# Mutating a minibinder against a bacterial killer suppression protein

The target, killer suppression protein (possibly a single domain): MVQISFKTKKLGATLNDIRLLERSYGSTCGRKIARRMAVLAAASSLADVPTTPPERRHQLSGDRDEQFSVDAEHPYRLIFEVANDPMPRLADGGIDLRKVTAIKILAVKDYH

The starting minibinder, 63 residues long: DEEGETITVRFVFSNGKVVTVTVTPKELRKAKRKLLKGEASDREAFIAYHAFRYLQYLRRKKQ

Predicted structure:
């Protein structure tokens, strides 16, 4: 199971409460966010989180280098980073997703 | 867990009610498979999430 922490207490309170999720993002999007949280918590490592729809987990670049996203309801995404210390690395320097067992949720972002 | 222990989970419904649910390790393994395949209902996902979070809490306390 992937251990989940949150950038702020408020973010954690919202993401852990379906009532607050629905208030903040509407019923459809709020329920999808709850599902993505469940998939993240259920995974044995980040490698187990699907890269296919609906999750479409992928690594980000640029300003969010080495961060990850999963899709909620378009245009919202969950943004998170690896919380394992030290960062689990492959020989080529990339992140070894099979060893990522802790993440920190940073935001729910609107990508319009 | 492999030992057959049950897990009691307290969670909040969208209408604000707090409900206590007991799950077996078998039920939780099934929920994990359903979640990763996209086959879980919203209710199953919500219950499973809080069960997984509680298990992670318990594992940290035992370390």
């Amino acid at each position: 199971m992937v251990q989940i922490s949150f950038k702020t207490k408020k973010l954690g309170a919202t993401l852990n409460d379906i009532r607050l999720l629905e208030r903040s993002y509407g019923s459809t999007c709020g329920r999808k966010i709850a599902r993505r949280m469940a998939v993240l918590a259920a995974a044995s490592s980040l490698a187990d989180v699907p890269t296919t729809p609906p999750e479409r987990r992928h690594q980000l670049s640029g300003d969010r280098d080495e961060q990850f996203s999963v899709d909620a309801e378009h245009p919202y995404r969950l943004i998170f980073e690896v919380a394992n210390d030290p960062m689990p690395r492959l020989a080529d320097g990339g992140i070894d997703l099979r060893k990522v067992t802790a993440i920190k949720i940073l935001a729910v972002k609107d990508y319009h | 867990d492999e030992e057959g222990e049950t897990i009691t989970v307290r969670f909040v419904f969208s209408n604000g009610k707090v409900v206590t649910v007991t799950v077996t390790p078998k039920e939780l393994r099934k929920a994990k498979r359903k979640l990763l395949k996209g086959e879980a209902s919203d209710r199953e996902a919500f219950i499973a999430y809080h069960a997984f979070r509680y298990l992670q809490y318990l594992r940290r306390k035992k370390q």

All structures here were computed, and every verdict on binding came from a prediction about the interface rather than a measurement.

The site centred on a target helix bearing nonpolar Met37, Ala38, Val39, Ala41 and Ala42, preceded by Arg31 and Arg35. The binder's first helix met it through Lys32 and Leu35. From the second, Asp42 paired with both arginines, Tyr49 and Phe52 covered the nonpolar patch, and Phe46 reached target Ile18. Each design was made from the best binder so far, called the parent.

## Design 1: Trp12, Met41 and Asn49

Tryptophan in place of Val12, methionine in place of Ser41 and asparagine in place of Tyr49 ranked far lower, with no reliable binding arrangement. Val12 and Ser41 had only grazed the target, whereas Tyr49 had hydrogen-bonded to target Asn16 and rested on Met37, Ala38 and Ala41. Losing that ring was the likeliest cause, though it was not tested alone.

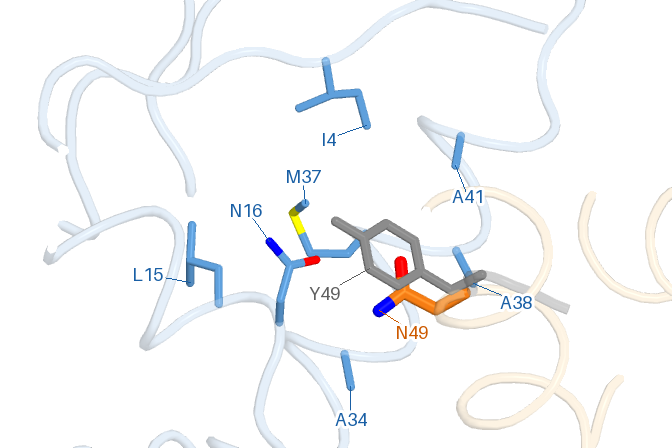
Asparagine (orange) in place of Tyr49 (gray), with target residues including Asn16, Met37, Ala38 and Ala41 in blue. Here and below, any dashes link polar atoms that lie close in one sampled model; the text follows the consensus of the predictions, so the two can differ.

## Design 2: Phe36

Phenylalanine in place of Leu36 was predicted to improve binding. From the first helix, leucine had skimmed target Val39, Asp48 and Pro50. The larger ring settled against target Val39, Ala42, Ala43 and Pro50, probably burying more nonpolar surface, and binder Lys32 gained a hydrogen bond to the Ala42 backbone. This became the parent.

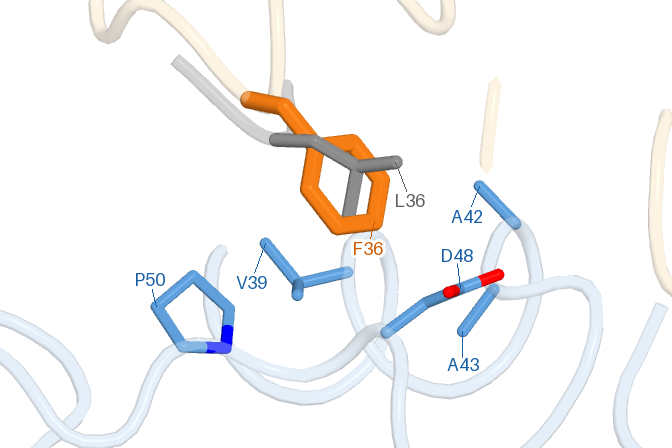
Phenylalanine in place of Leu36, beside target Val39, Ala42, Ala43 and Pro50.

## Design 3: Met60

Methionine in place of Arg60 left predicted affinity about the same, so the parent stayed. Both side chains, near the end of the second helix, lay against target Gln3, suggesting that this contact needed no positive charge.

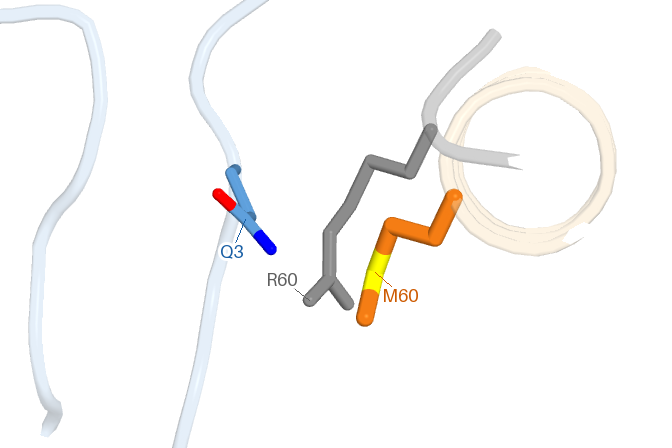
Methionine in place of Arg60, beside target Gln3.

## Design 4: Met32 and Phe49

With methionine in place of Lys32 and phenylalanine in place of Tyr49, the design was far less likely to bind, by the model, and could not be placed with confidence. Both mutations removed hydrogen-bonding groups: the lysine amine had engaged target Ser44 and the Ala42 backbone, and the tyrosine hydroxyl target Asn16. Either loss could have mattered.

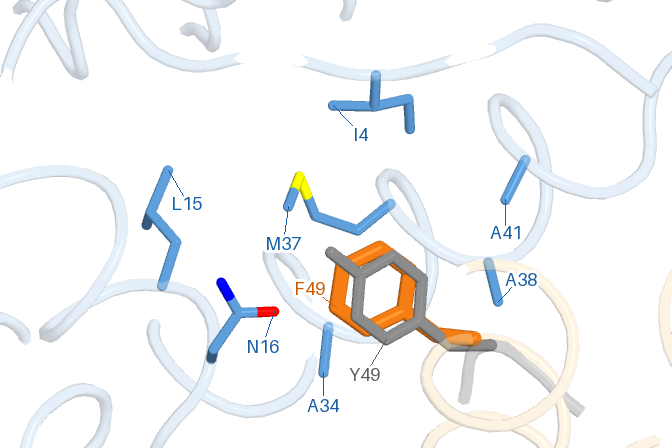
Phenylalanine in place of Tyr49, near target Asn16, Met37, Ala38 and Ala41.

## Design 5: Gln60

Glutamine in place of Arg60 ranked about level with the parent and was not kept. A hydrogen bond to target Gln3 replaced the packing there, apparently an even trade, perhaps because water competes for such bonds.

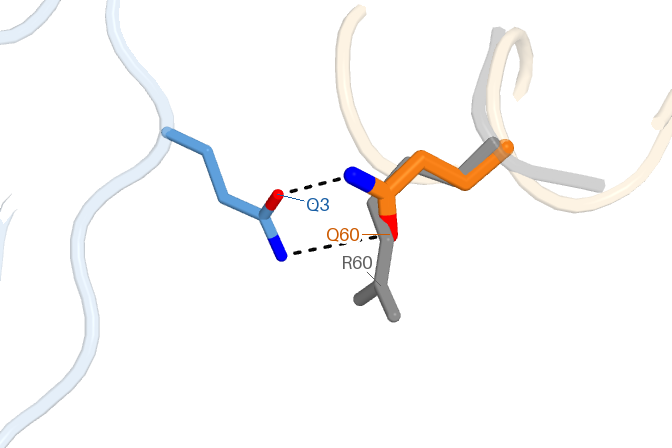
Glutamine in place of Arg60, beside target Gln3.

## Design 6: Leu12, Trp32 and Lys45

Predicted affinity decreased sharply with leucine in place of Val12, tryptophan in place of Lys32 and lysine in place of Ala45. No trustworthy complex emerged. Tryptophan probably could not reproduce the hydrogen bonds of Lys32, while Lys45 would have put bulk and positive charge beside target Arg35.

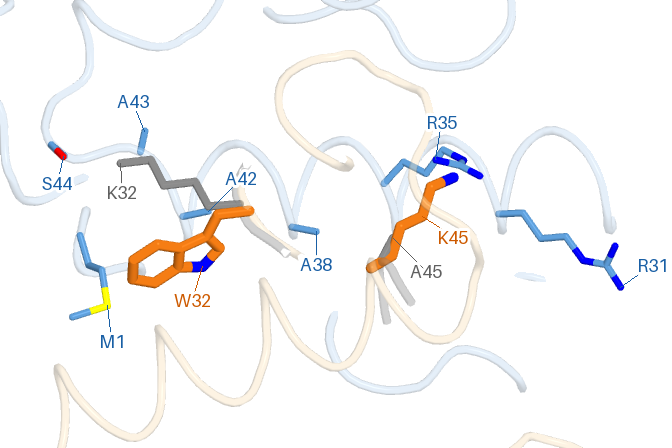
Tryptophan in place of Lys32 and lysine in place of Ala45, overlaid on the parent's pose near target Arg35, Ala38, Ala42 and Ser44.

## Design 7: Ile12 and Tyr13

The modelled interface improved with isoleucine in place of Val12 and tyrosine in place of Phe13, and both strand mutations were carried forward. Tyr13 leaned on target Ile18, which phenylalanine had only brushed, while Ile12 remained marginal. The firmer ring contact may have helped, although binder His50 and Arg53 lost some packing.

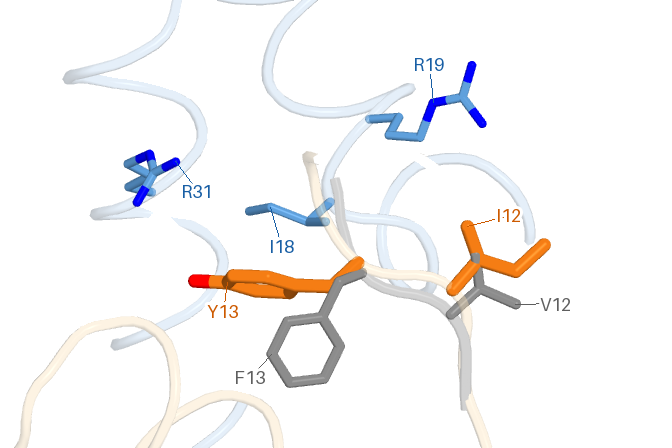
Isoleucine in place of Val12 and tyrosine in place of Phe13, near target Ile18, Arg19 and Arg31.

## Design 8: Tyr35, Arg36 and Leu52

Tyrosine in place of Leu35, arginine in place of Phe36 and leucine in place of Phe52 were predicted to impair binding severely, leaving the binder's position uncertain. All three original residues had covered the target's nonpolar patch. Crowding at position 35 or a buried charge at 36 could explain the result.

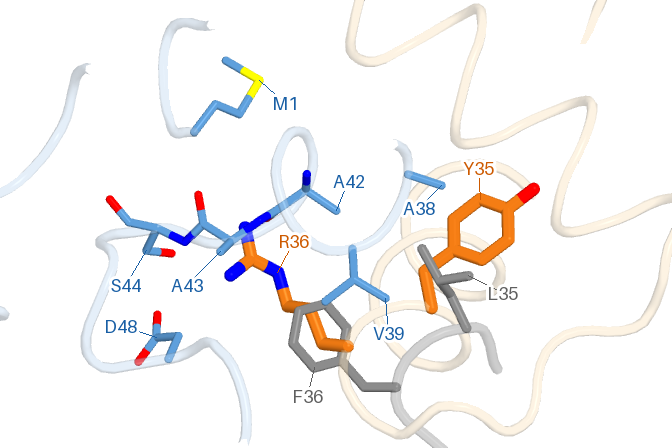
Tyrosine in place of Leu35 and arginine in place of Phe36, overlaid on the parent's pose near target Ala38, Val39, Ala42 and Ala43.

## Design 9: Ile6, Met36 and Leu52

Isoleucine in place of Thr6, methionine in place of Phe36 and leucine in place of Phe52 ranked higher, giving a new parent. Position 6, in a loop, made no lasting contact. Flexible Met36 kept target Val39, Ala42 and Ala43 and exchanged Pro50 for Asp48, while Leu52 kept target Met1, Ala41 and Ala42. Neither position seemed to need a ring. Among other shifts, the binder's Ser41 backbone gained a hydrogen bond to target Arg35, and Lys32 lost its hydrogen bonds.

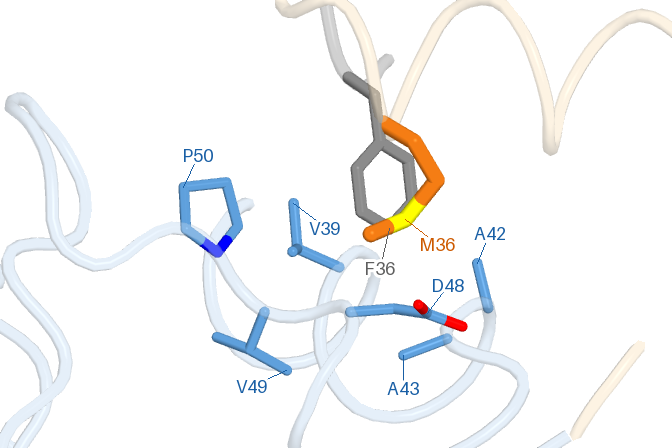
Methionine in place of Phe36, beside target Val39, Ala42, Ala43 and Asp48.

## Design 10: Tyr14 and Val45

With tyrosine in place of Ser14 and valine in place of Ala45, the modelled interface deteriorated greatly. The loop serine's hydrogen bond to target Glu22 gave way to ring packing against Ile18, Glu22 and Arg31. Val45 pressed on target Arg35, which lost its bond to binder Ser41, and Met36 lost some contacts. The added bulk apparently did not repay these losses.

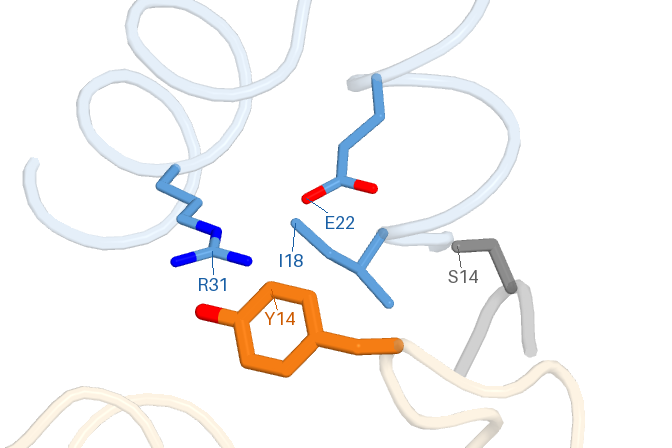
Tyrosine in place of Ser14, with the parent overlaid on the new pose, near target Ile18, Glu22 and Arg31.

## Design 11: Asp35 and Met55

Aspartate in place of Leu35 and methionine in place of Leu55 made binding far less likely, by the model, with no dependable pose. The leucines had contacted target Ala38 and Met1, respectively. Aspartate was the stronger suspect, since stripping water from a carboxylate against nonpolar surface is costly.

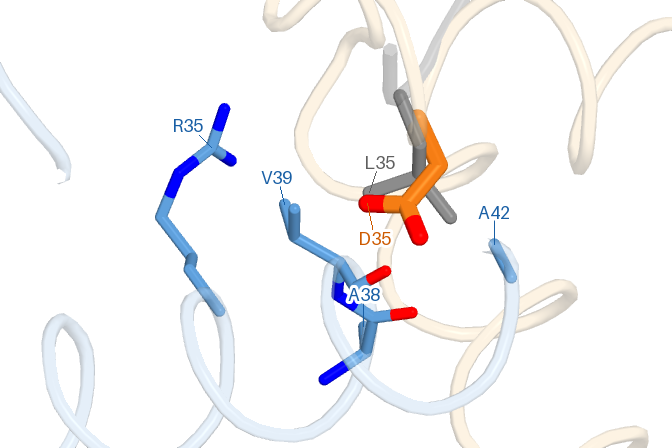
Aspartate in place of Leu35, overlaid on the parent's pose near target Arg35, Ala38 and Val39.

## Design 12: Asp35, Leu45 and Glu55

Aspartate in place of Leu35, leucine in place of Ala45 and glutamate in place of Leu55 ranked far lower. Again no convincing complex formed. Two nonpolar contacts had become charged, and Leu45 may have crowded target Arg35 and Ala38, but these effects could not be separated.

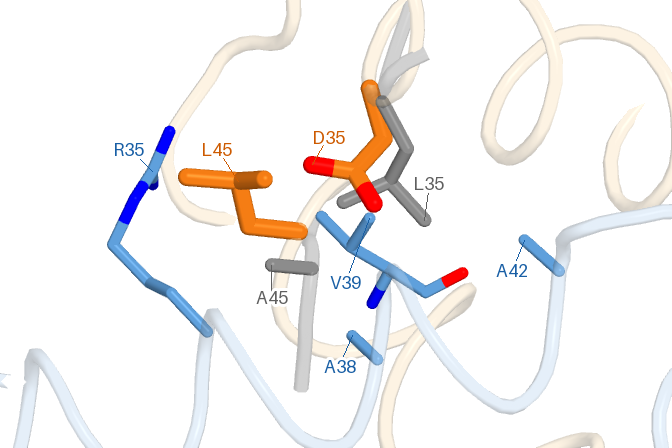
Aspartate in place of Leu35 and leucine in place of Ala45, overlaid on the parent's pose near target Arg35 and Ala38.

## Design 13: Glu43 and Glu60

Predicted affinity increased with glutamate in place of both Arg43 and Arg60, and this became the parent. Neither second-helix position held a steady contact before or after, so direct interactions did not explain it. A more negative binder may have suited the arginine-rich site. On the binder's strand, Phe11 and Tyr13 now lay steadily against target Ile18, and Ile12 traded packing on target Arg19 for a hydrogen bond between their backbones. Asp42 lost its salt bridge to target Arg31.

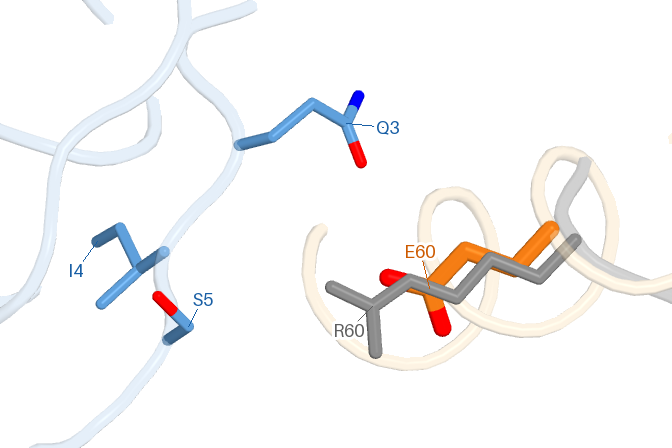
Glutamate in place of Arg60, with target Gln3, Ile4 and Ser5.

## Design 14: Thr12, Phe13 and Leu36

Threonine in place of Ile12, phenylalanine in place of Tyr13 and leucine in place of Met36 were predicted to impair binding greatly. Thr12 touched target Arg19 without the backbone bond, Phe13 lost the packing against target Ile18 and Arg31, and Leu36 retained only target Ala43. The strand and first helix appeared to loosen together.

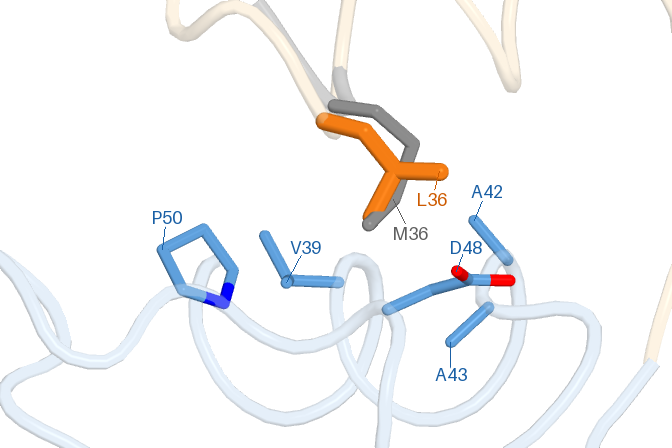
Leucine in place of Met36, near target Val39, Ala42, Ala43 and Asp48.

## Design 15: Ala46

Alanine in place of Phe46 ranked lower. The ring had spanned target Ile18, Arg31 and Ala34, which a methyl group did not reach. Binder residues 11 to 13 also lost contacts with target Ile18 and Arg19, suggesting that Phe46 helped seat the strand.

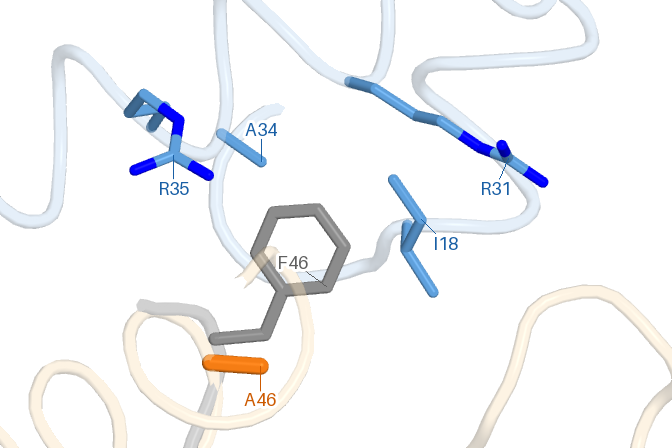
Alanine in place of Phe46, near target Ile18, Arg31 and Ala34.

## Design 16: Ile28 and Ala61

The modelled interface deteriorated sharply with isoleucine in place of Leu28 and alanine in place of Lys61. Neither helical position engaged the target before or after, so contacts offered no explanation. An effect on the binder's own fold was possible.

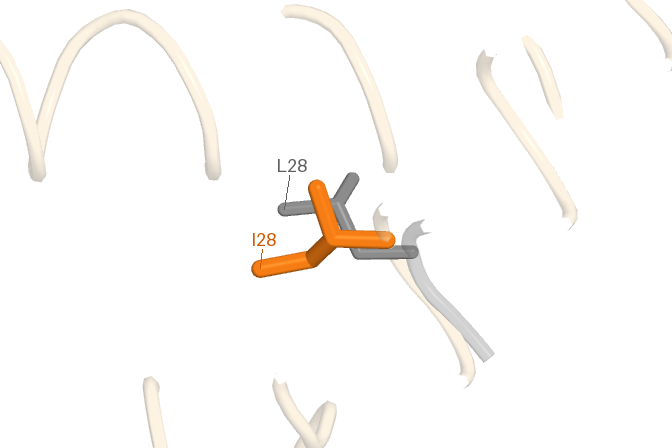
Isoleucine in place of Leu28, with no target residue near enough to draw.

## Design 17: Asn24, Gln27 and Val35

Asparagine in place of Thr24, glutamine in place of Glu27 and valine in place of Leu35 left the ranking essentially unchanged, and the parent stayed. Positions 24 and 27 lay off the interface. Valine kept target Ala38 and added Val39 and Ala42, so a smaller aliphatic residue seemed acceptable.

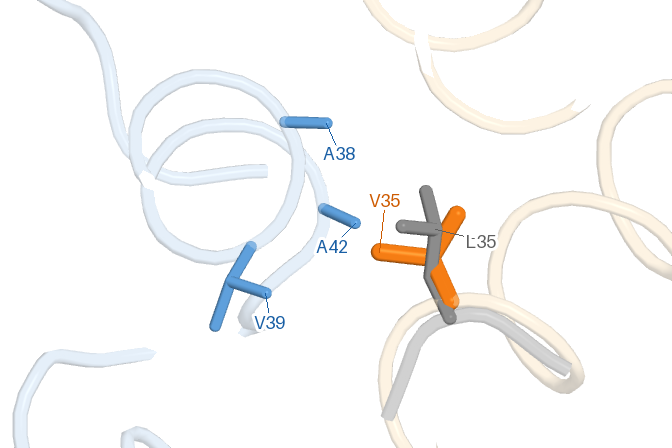
Valine in place of Leu35, beside target Ala38, Val39 and Ala42.

## What the predictions favored

Design 13 was the best overall and ranked far higher than the start, with a confidently predicted interface. It carried Ile6, Ile12, Tyr13, Met36, Glu43, Leu52 and Glu60.

Its sequence: DEEGEIITVRFIYSNGKVVTVTVTPKELRKAKRKLMKGEASDEEAFIAYHALRYLQYLREKKQ

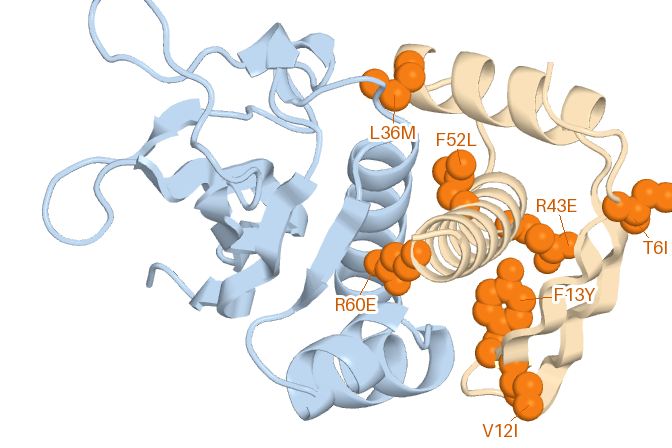
The final complex, with the target pale blue, the binder pale orange and the mutated side chains as orange spheres.

The predictions favored nonpolar cover for the target's alanine-rich helix: leucine or valine at binder position 35, methionine or phenylalanine at 36, and leucine or phenylalanine at 52. Around target Ile18 they favored Phe46 and a strand bearing Ile12 and Tyr13. Only at positions 36 and 46 did single mutations establish a preference.

The favored polar contacts joined binder Tyr49 to target Asn16, Ser14 to target Glu22, and Asp42 and the preceding loop backbone to target Arg35. Binder Arg53 and Gln56 held the target's Ile4 backbone. Position 60 was tolerant, and glutamates at 43 and 60 were favored as a pair.

On the less certain evidence of combined mutations, the predictions argued against charge at 35 or 36, anything larger than alanine at 45, bulky rings at 14, 32 or 35, and replacing Tyr49.